The target is an acyl-CoA thioesterase from an Acidobacteriota bacterium: MENQSKKNKVAEQTETLNQKPKVHSDAAIRITMMPRDTNAHGTVFGGVVLSYIDVAGGVEAVRHTHHDRFVTVAMREIVFLEPVFIGDLVSFYAKTVKVGKTSITVKVIVEAERFGNHGQTVRVTEADVTYVAINQYREKVKIGE

The starting design is a 65-residue minibinder: MDFEDLEMRFVLPMDPDDGLRLFLELASIFVEMAEENPGYDRVRMGWEPDDKGNAHFSVKFEKKD

Predicted structure:
């Protein structure tokens, strides 16, 4: 039973791996930007992009450490490379780059797939975000405790 | 001062929640300013606390080559 299905899966995966570009395995957030988030010229406000970066990094922090509560304390090396337009499919990729006793730093990479230009993906923003673990009283605690 | 080599750093007494909120507003303002000025390629920003209750902010407008 499994041998026949296994052969088909291997062949398909081999062809896909060789032919399709991949940047990251899974996005923490993938959304289409709404008109409410844009200025009169149809570009997304920088603060809106940063708010999604903060959420995406927070998702990674929780998943990596299994600690439920964090507060954002710093954002470093934030680079706005390209505008984000209304209708773009925007993906936020987050990975942990440093874990301390009470803190975790997550790198977030933001890519947009332009509406109407299928397959064109551009890097629009990148950032390092640092979170500190807290308890329910918002007091700093060790991660995992 | 023109935007070709503008870099700004400033320090304000505020807790992290207020610092983050201000930073989001600054990003909206400065990114839009760069978009309206075709001589600039990108905006580089940072925000972090110090151990004295202050928030440190940085903004650099980087021009096209």
């Amino acid at each position: 039973m499994e041998n026949q299905s296994k052969k088909n899966k291997v062949a398909e995966q081999t062809e896909t791996l060789n032919q399709k570009p991949k940047v990251h395995s899974d996005a923490a957030i993938r959304i289409t930007m709404m008109p409410r988030d844009t200025n009169a010229h149809g570009t997304v406000f920088g603060g809106v992009v940063l708010s999604y970066i903060d959420v995406a990094g927070g998702v990674e922090a929780v998943r990596h450490t299994h600690h439920d509560r964090f507060v954002t304390v710093a954002m470093r090396e934030i680079v706005f490379l390209e505008p984000v337009f209304i209708g773009d499919l925007v993906s936020f990729y987050a990975k942990t780059v440093k874990v301390g006793k009470t803190s975790i730093t997550v790198k977030v990479i933001v890519e947009a797939e332009r509406f109407g230009n299928h397959g064109q993906t551009v890097r629009v923003t990148e950032a390092d975000v640092t979170y500190v673990a807290i308890n329910q009283y918002r007091e700093k605690v060790k991660i995992g405790e | 001062m023109d935007f070709e080599d503008l870099e700004m750093r400033f320090v304000l007494p505020m807790d992290p929640d207020d610092g983050l909120r201000l930073f989001l507003e600054l990003a909206s303002i400065f990114v839009e300013m760069a978009e309206e000025n075709p001589g600039y390629d990108r905006v580089r920003m940072g925000w972090e606390p110090d151990d004295k209750g202050n928030a440190h902010f940085s903004v650099k407008f980087e021009k096209k080559d």

The site spans a helical patch on the target (G46 to D54), an exposed strand region (V71 to F80) and nearby loops. The binder's first helix lies across it, while its second strand pairs with the target's backbone at M75, I78 and F80. All structures and binding outcomes here are computed, not measured.

## Step 1: positions 24 and 32

The predicted effect of L to Y at position 24 and E to P at position 32, judged against the starting design, is reduced binding. Y24 reaches beyond the target's L50 to G47, S51 and M75, and hydrogen bonds to D54. P32, however, mostly loses the target's N39, and proline may disrupt the helix enough to outweigh those gains. The start remains the working design.

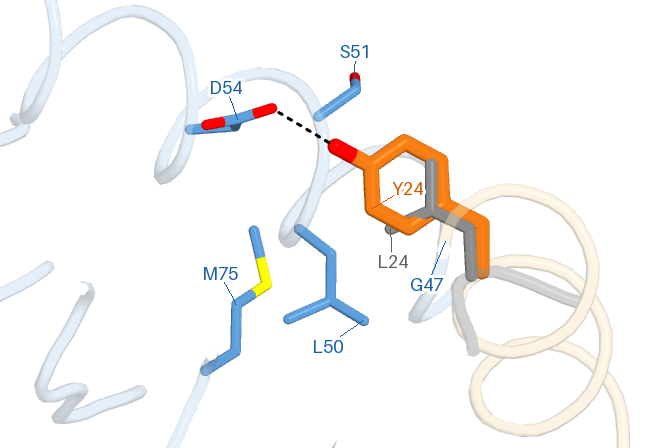
L to Y at position 24 beside target G47, L50, S51, D54 and M75, with the old side chain gray, the new one orange and target residues blue. Only one of the repeated predictions is pictured each time, with dashes for its possible hydrogen bonds; the description keeps to bonds found in a majority of the models.

## Step 2: positions 20 and 35

With L to D at position 20 and E to D at position 35, expected affinity falls sharply, and no reliable complex emerges. L20 normally rests on the target's T72 and M75, where a carboxylate is plausibly costly. The shorter D35 might also miss E35's hydrogen bond to target T43. Both edits are dropped.

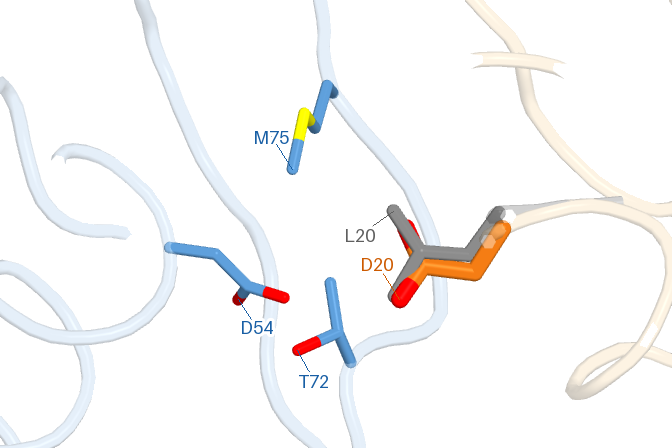
L to D at position 20, with target D54, T72 and M75.

## Step 3: positions 35 and 47

Carrying E to L at position 35 and W to F at position 47, the modelled complex appears less stable. L35 touches the target's P83 but cannot hydrogen bond to T43. F47 keeps the backbone pairing, yet its smaller ring no longer packs against target T72 or M75. Binder F23 and A27 also lose the target's L50. Neither edit stays.

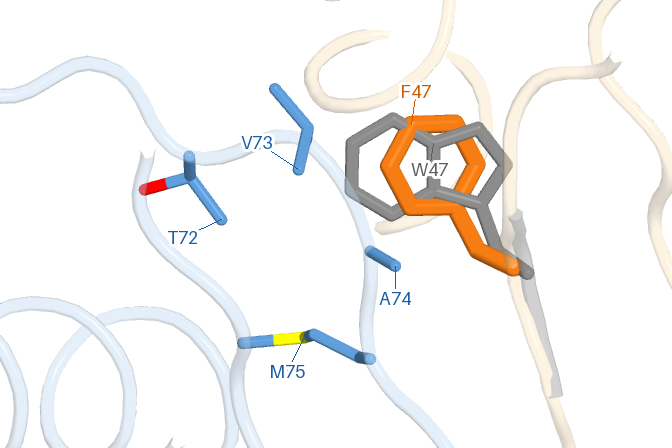
W to F at position 47, with target T72 to M75.

## Step 4: positions 16 and 36

Predicted binding after P to D at position 16 and E to Q at position 36 is about the same. D16 picks up the target's V73, and Q36 only grazes H41, as E36 does. Binder R44 loses its salt bridge to target E77 without evident net cost. The working design is unchanged.

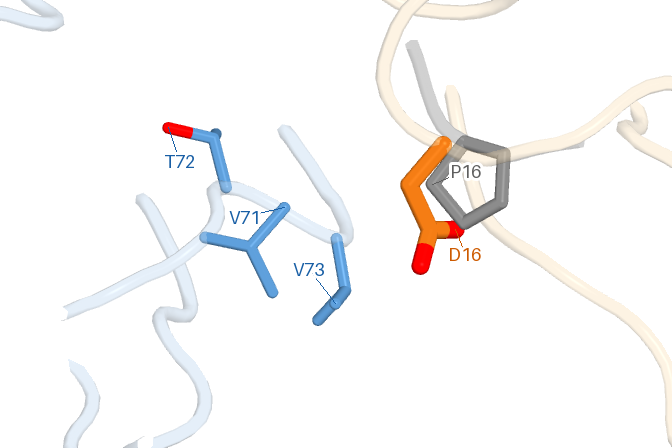
P to D at position 16, with target V71, T72 and V73.

## Step 5: positions 24 and 43

The binder is changed by L to K at position 24 and V to L at position 43, and enhanced binding is predicted. K24 keeps the target's L50, adds G47 and S51, and hydrogen bonds to S51. Lysine's greasy stem and polar tip seem suited to this mixed surface. L43 preserves both backbone pairing and packing with target F80. Either edit could contribute, and both enter the working design.

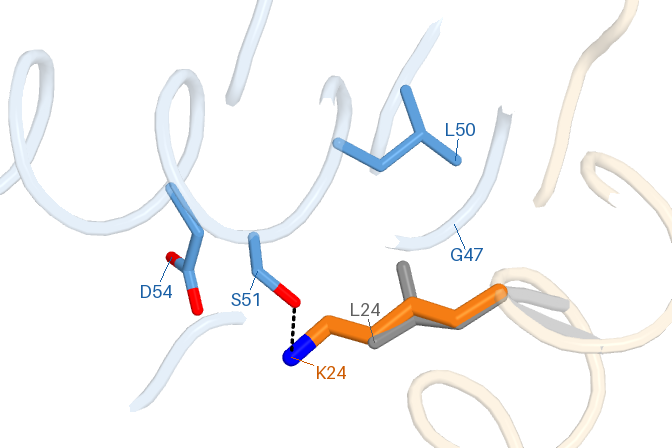
L to K at position 24, with target G47, L50, S51 and D54.

## Step 6: positions 16 and 42

P to L at position 16 with R to S at position 42 weakens predicted binding. L16 contacts the target's V73, as proline does in the working design. S42 is too short to reproduce arginine's packing on target V79 and L81, though the cost could equally come from replacing proline. Both are discarded.

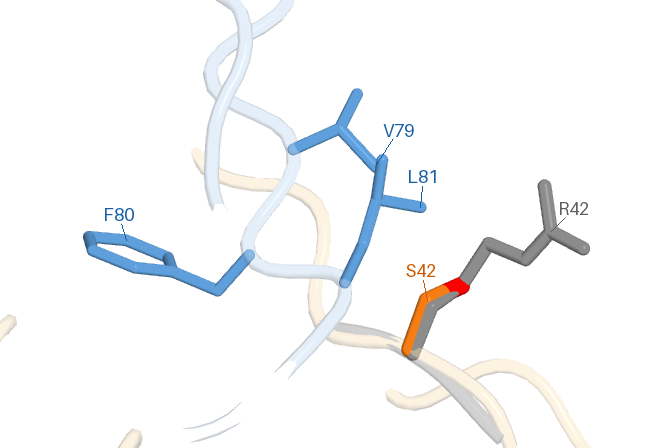
R to S at position 42, with target V79, F80 and L81.

## Step 7: positions 17 and 31

The computed effect of D to Y at position 17 and V to F at position 31 is a large reduction in binding. Y17 gives up a salt bridge with the target's R138 for packing on V71 and V73. F31 adds target F45 to valine's G46 and F80 contacts, but binder A27 loses F80, suggesting that the ring crowds the helix. The working design stands.

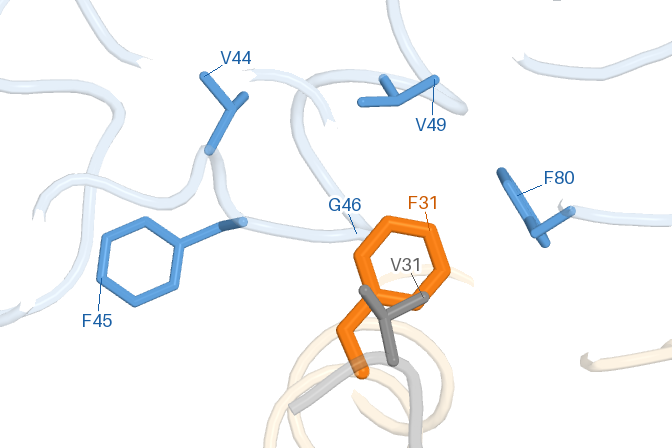
V to F at position 31, with target V44, F45, G46, V49 and F80.

## Step 8: positions 35 and 45

For E to P at position 35 and M to F at position 45, the expected effect on affinity is strongly detrimental, with no trustworthy binding pose. Proline cannot supply E35's hydrogen bond to target T43 and may distort the helix. M45 pairs with the target's I78 and packs on F80, where a rigid ring may not fit. Neither is kept.

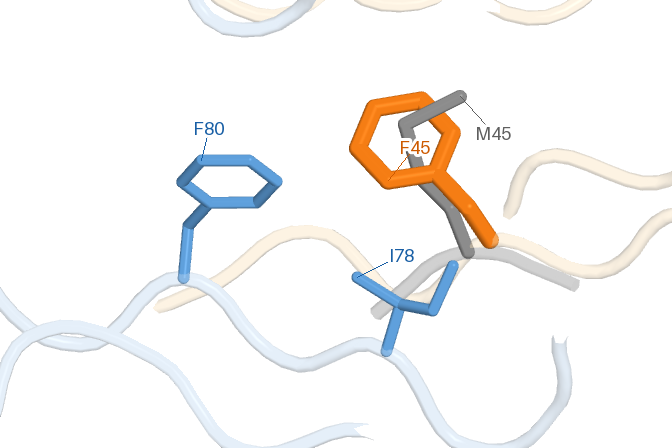
M to F at position 45, with target I78 and F80.

## Step 9: positions 12, 28, 35 and 42

Carrying L to K at position 12, S to D at position 28, E to F at position 35 and R to A at position 42, the modelled complex appears more stable. F35 trades the target's T43 for a broad surface running from F80 to P83, a plausible source of the gain. D28 retains serine's packing on target F45 and hydrogen bond to the G47 backbone, while binder E32 and E36 gain hydrogen bonds to target N39.

K12, like leucine, has no lasting target contact. A42 sheds arginine's packing, so that loss alone may not explain step 6. All four edits join the working design, with none tested separately.

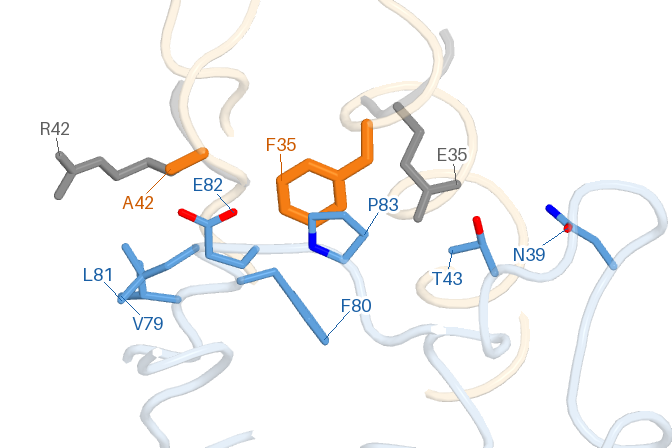
E to F at position 35 and R to A at position 42, with target N39, T43 and V79 to P83.

## Step 10: positions 31, 35, 41 and 44

Predicted binding after V to G at position 31, F to L at position 35, D to E at position 41 and R to A at position 44 is far weaker, and the pose is uncertain. The edits shrink side chains that cover the target's G46 and V79 to P83, and glycine may loosen the helix. D41 hardly reaches the target, so it is a less likely cause. All are dropped.

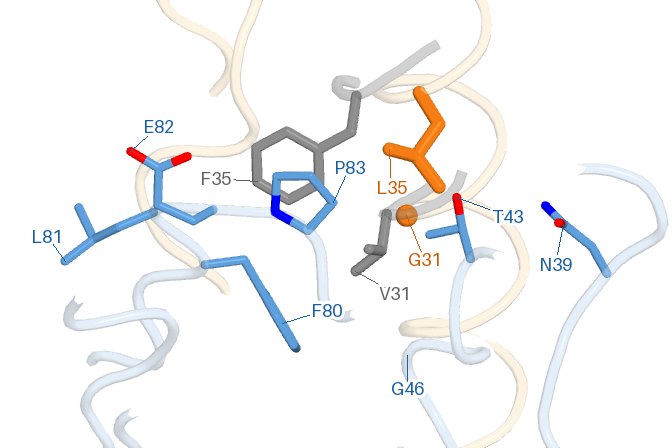
F to L at position 35 and V to G at position 31, laid onto the earlier design's pose, with target N39, T43, G46 and F80 to P83.

## Step 11: positions 36 and 45

The binder is changed by E to Y at position 36 and M to R at position 45, and severe impairment is predicted, without a dependable pose. Tyrosine replaces a hydrogen bond partner of target N39, while arginine would bring charge beside the target's nonpolar I78 and F80. Together with step 8, this suggests that methionine's flexible, uncharged chain suits position 45. The working design stays.

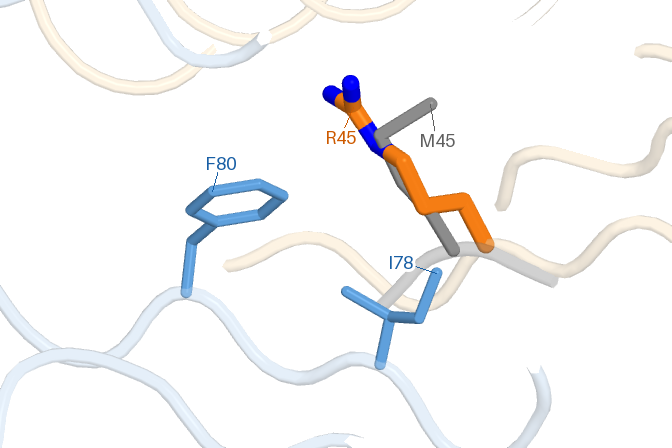
M to R at position 45, with target I78 and F80.

## Step 12: positions 16 and 36

P to I at position 16 with E to I at position 36 lowers predicted affinity. I16 keeps the target's V73 but loses V71. I36 forfeits the hydrogen bond to target N39 and finds no stable replacement contact. Added hydrophobicity apparently buys little at these edges, and neither edit is retained.

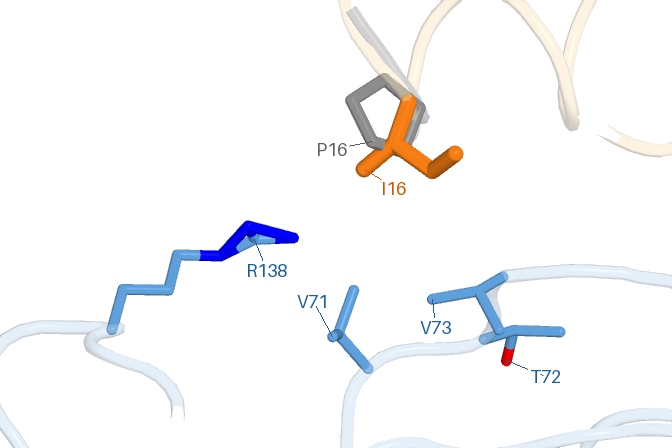
P to I at position 16, with the old binder laid onto the new pose, beside target V71, T72, V73 and R138.

## Step 13: positions 28 and 47

The predicted effect of D to N at position 28 and W to I at position 47 is reduced binding. N28 makes the same contacts as aspartate. I47 still pairs with and packs on the target's M75, but abandons T72, V73 and A74. As in step 3, a smaller side chain seems a poor substitute for tryptophan's wide face. Both are set aside.

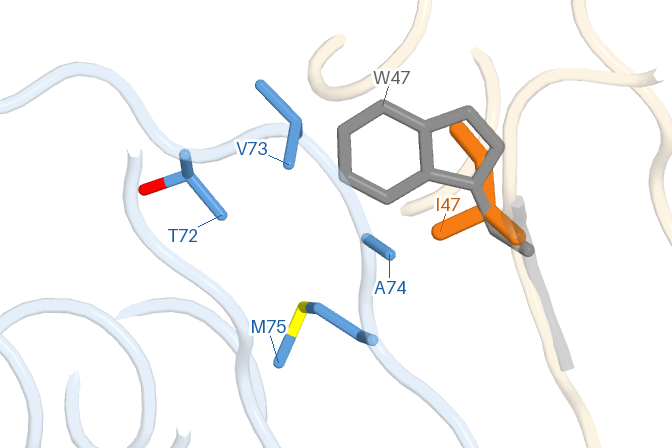
W to I at position 47, with target T72 to M75.

## Step 14: positions 24 and 31

With K to W at position 24 and V to F at position 31, expected affinity drops steeply. W24 reaches the target's D54 but loses the S51 hydrogen bond, and F31 adds target T43 and P83. F31 also features in the large loss at step 7, so excess bulk there is a reasonable suspicion. The working design keeps K24 and V31.

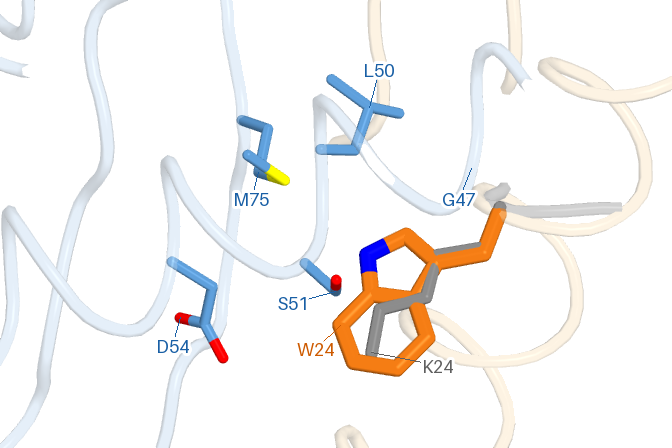
K to W at position 24, with target G47, L50, S51, D54 and M75.

## Step 15: positions 23 and 46

Carrying F to L at position 23 and G to V at position 46, the modelled complex appears more stable. L23 meets the same target residues as phenylalanine: L50, M75 and I78. Binder V46 only brushes the target, but valine favors strands and may steady the pairing edge. Elsewhere, packing on target I78 and F80 grows while some on L50 and M75 disappears, so contacts alone do not explain the result. Both edits are carried forward.

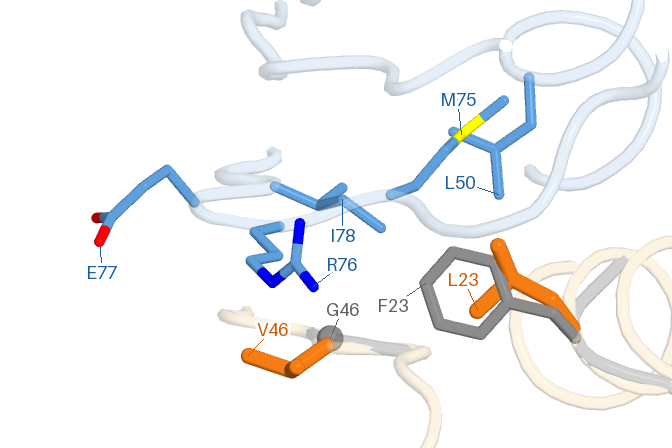
F to L at position 23 and G to V at position 46, with target L50 and M75 to I78.

## Step 16: positions 17, 28, 35 and 36

Predicted binding after D to E at position 17, D to S at position 28, F to H at position 35 and E to Q at position 36 is weaker. E17 and S28 preserve their predecessors' contacts. H35 retains only the target's P83, and Q36 hydrogen bonds to H41 instead of N39. Lost coverage at position 35 is a likely contributor. None is adopted.

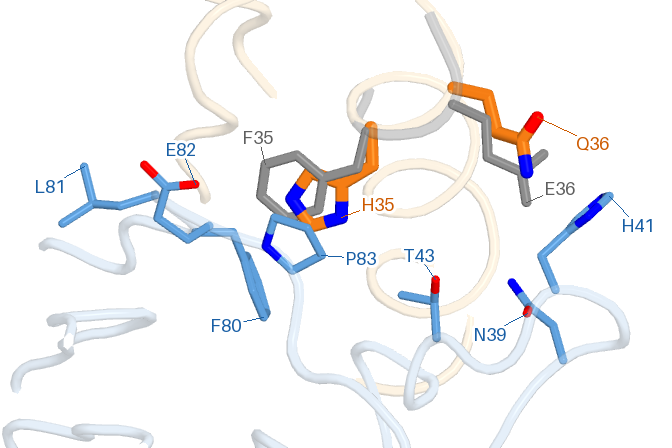
F to H at position 35 and E to Q at position 36, with target N39, H41, T43 and F80 to P83.

## What the predictions favor

The best design comes from step 15, with a confidently modelled interface and far stronger predicted binding than the start: MDFEDLEMRFVKPMDPDDGLRLLKELADIFVEMAFENPGYDALRMVWEPDDKGNAHFSVKFEKKD

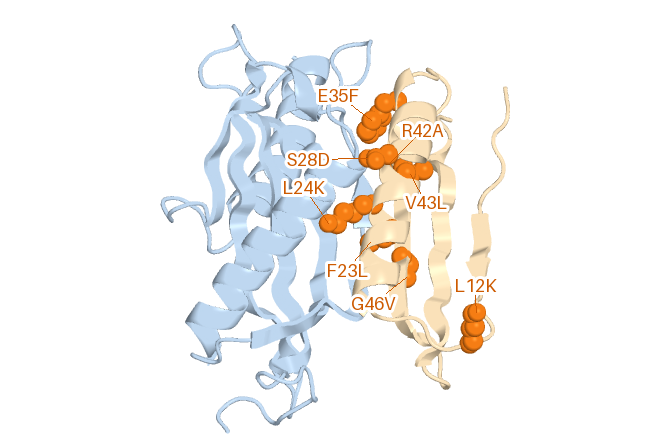
The final complex, with the target pale blue, the binder pale orange and side chains that differ from the start as orange spheres.

The predictions favor a binder strand that pairs with the target's F80, I78 and M75 through L43, M45 and W47, with flexible methionine at 45 and a broad aromatic at 47. On the helix, they favor modest nonpolar side chains at 23, 27 and 31 over the target's G46, L50 and F80, and phenylalanine at 35 across F80 to P83.

Around that core, the favored design uses polar partners: binder D17 for target R138, K24 for S51, D28 for the G47 backbone, E32 and E36 for N39, and E48 for R76.

Because edits always come in groups, the cautions are inferences. The predictions argue against proline at 32 or 35, aspartate at 20, aromatics at 24, phenylalanine or glycine at 31, a ring or charge at 45, and smaller residues at 47.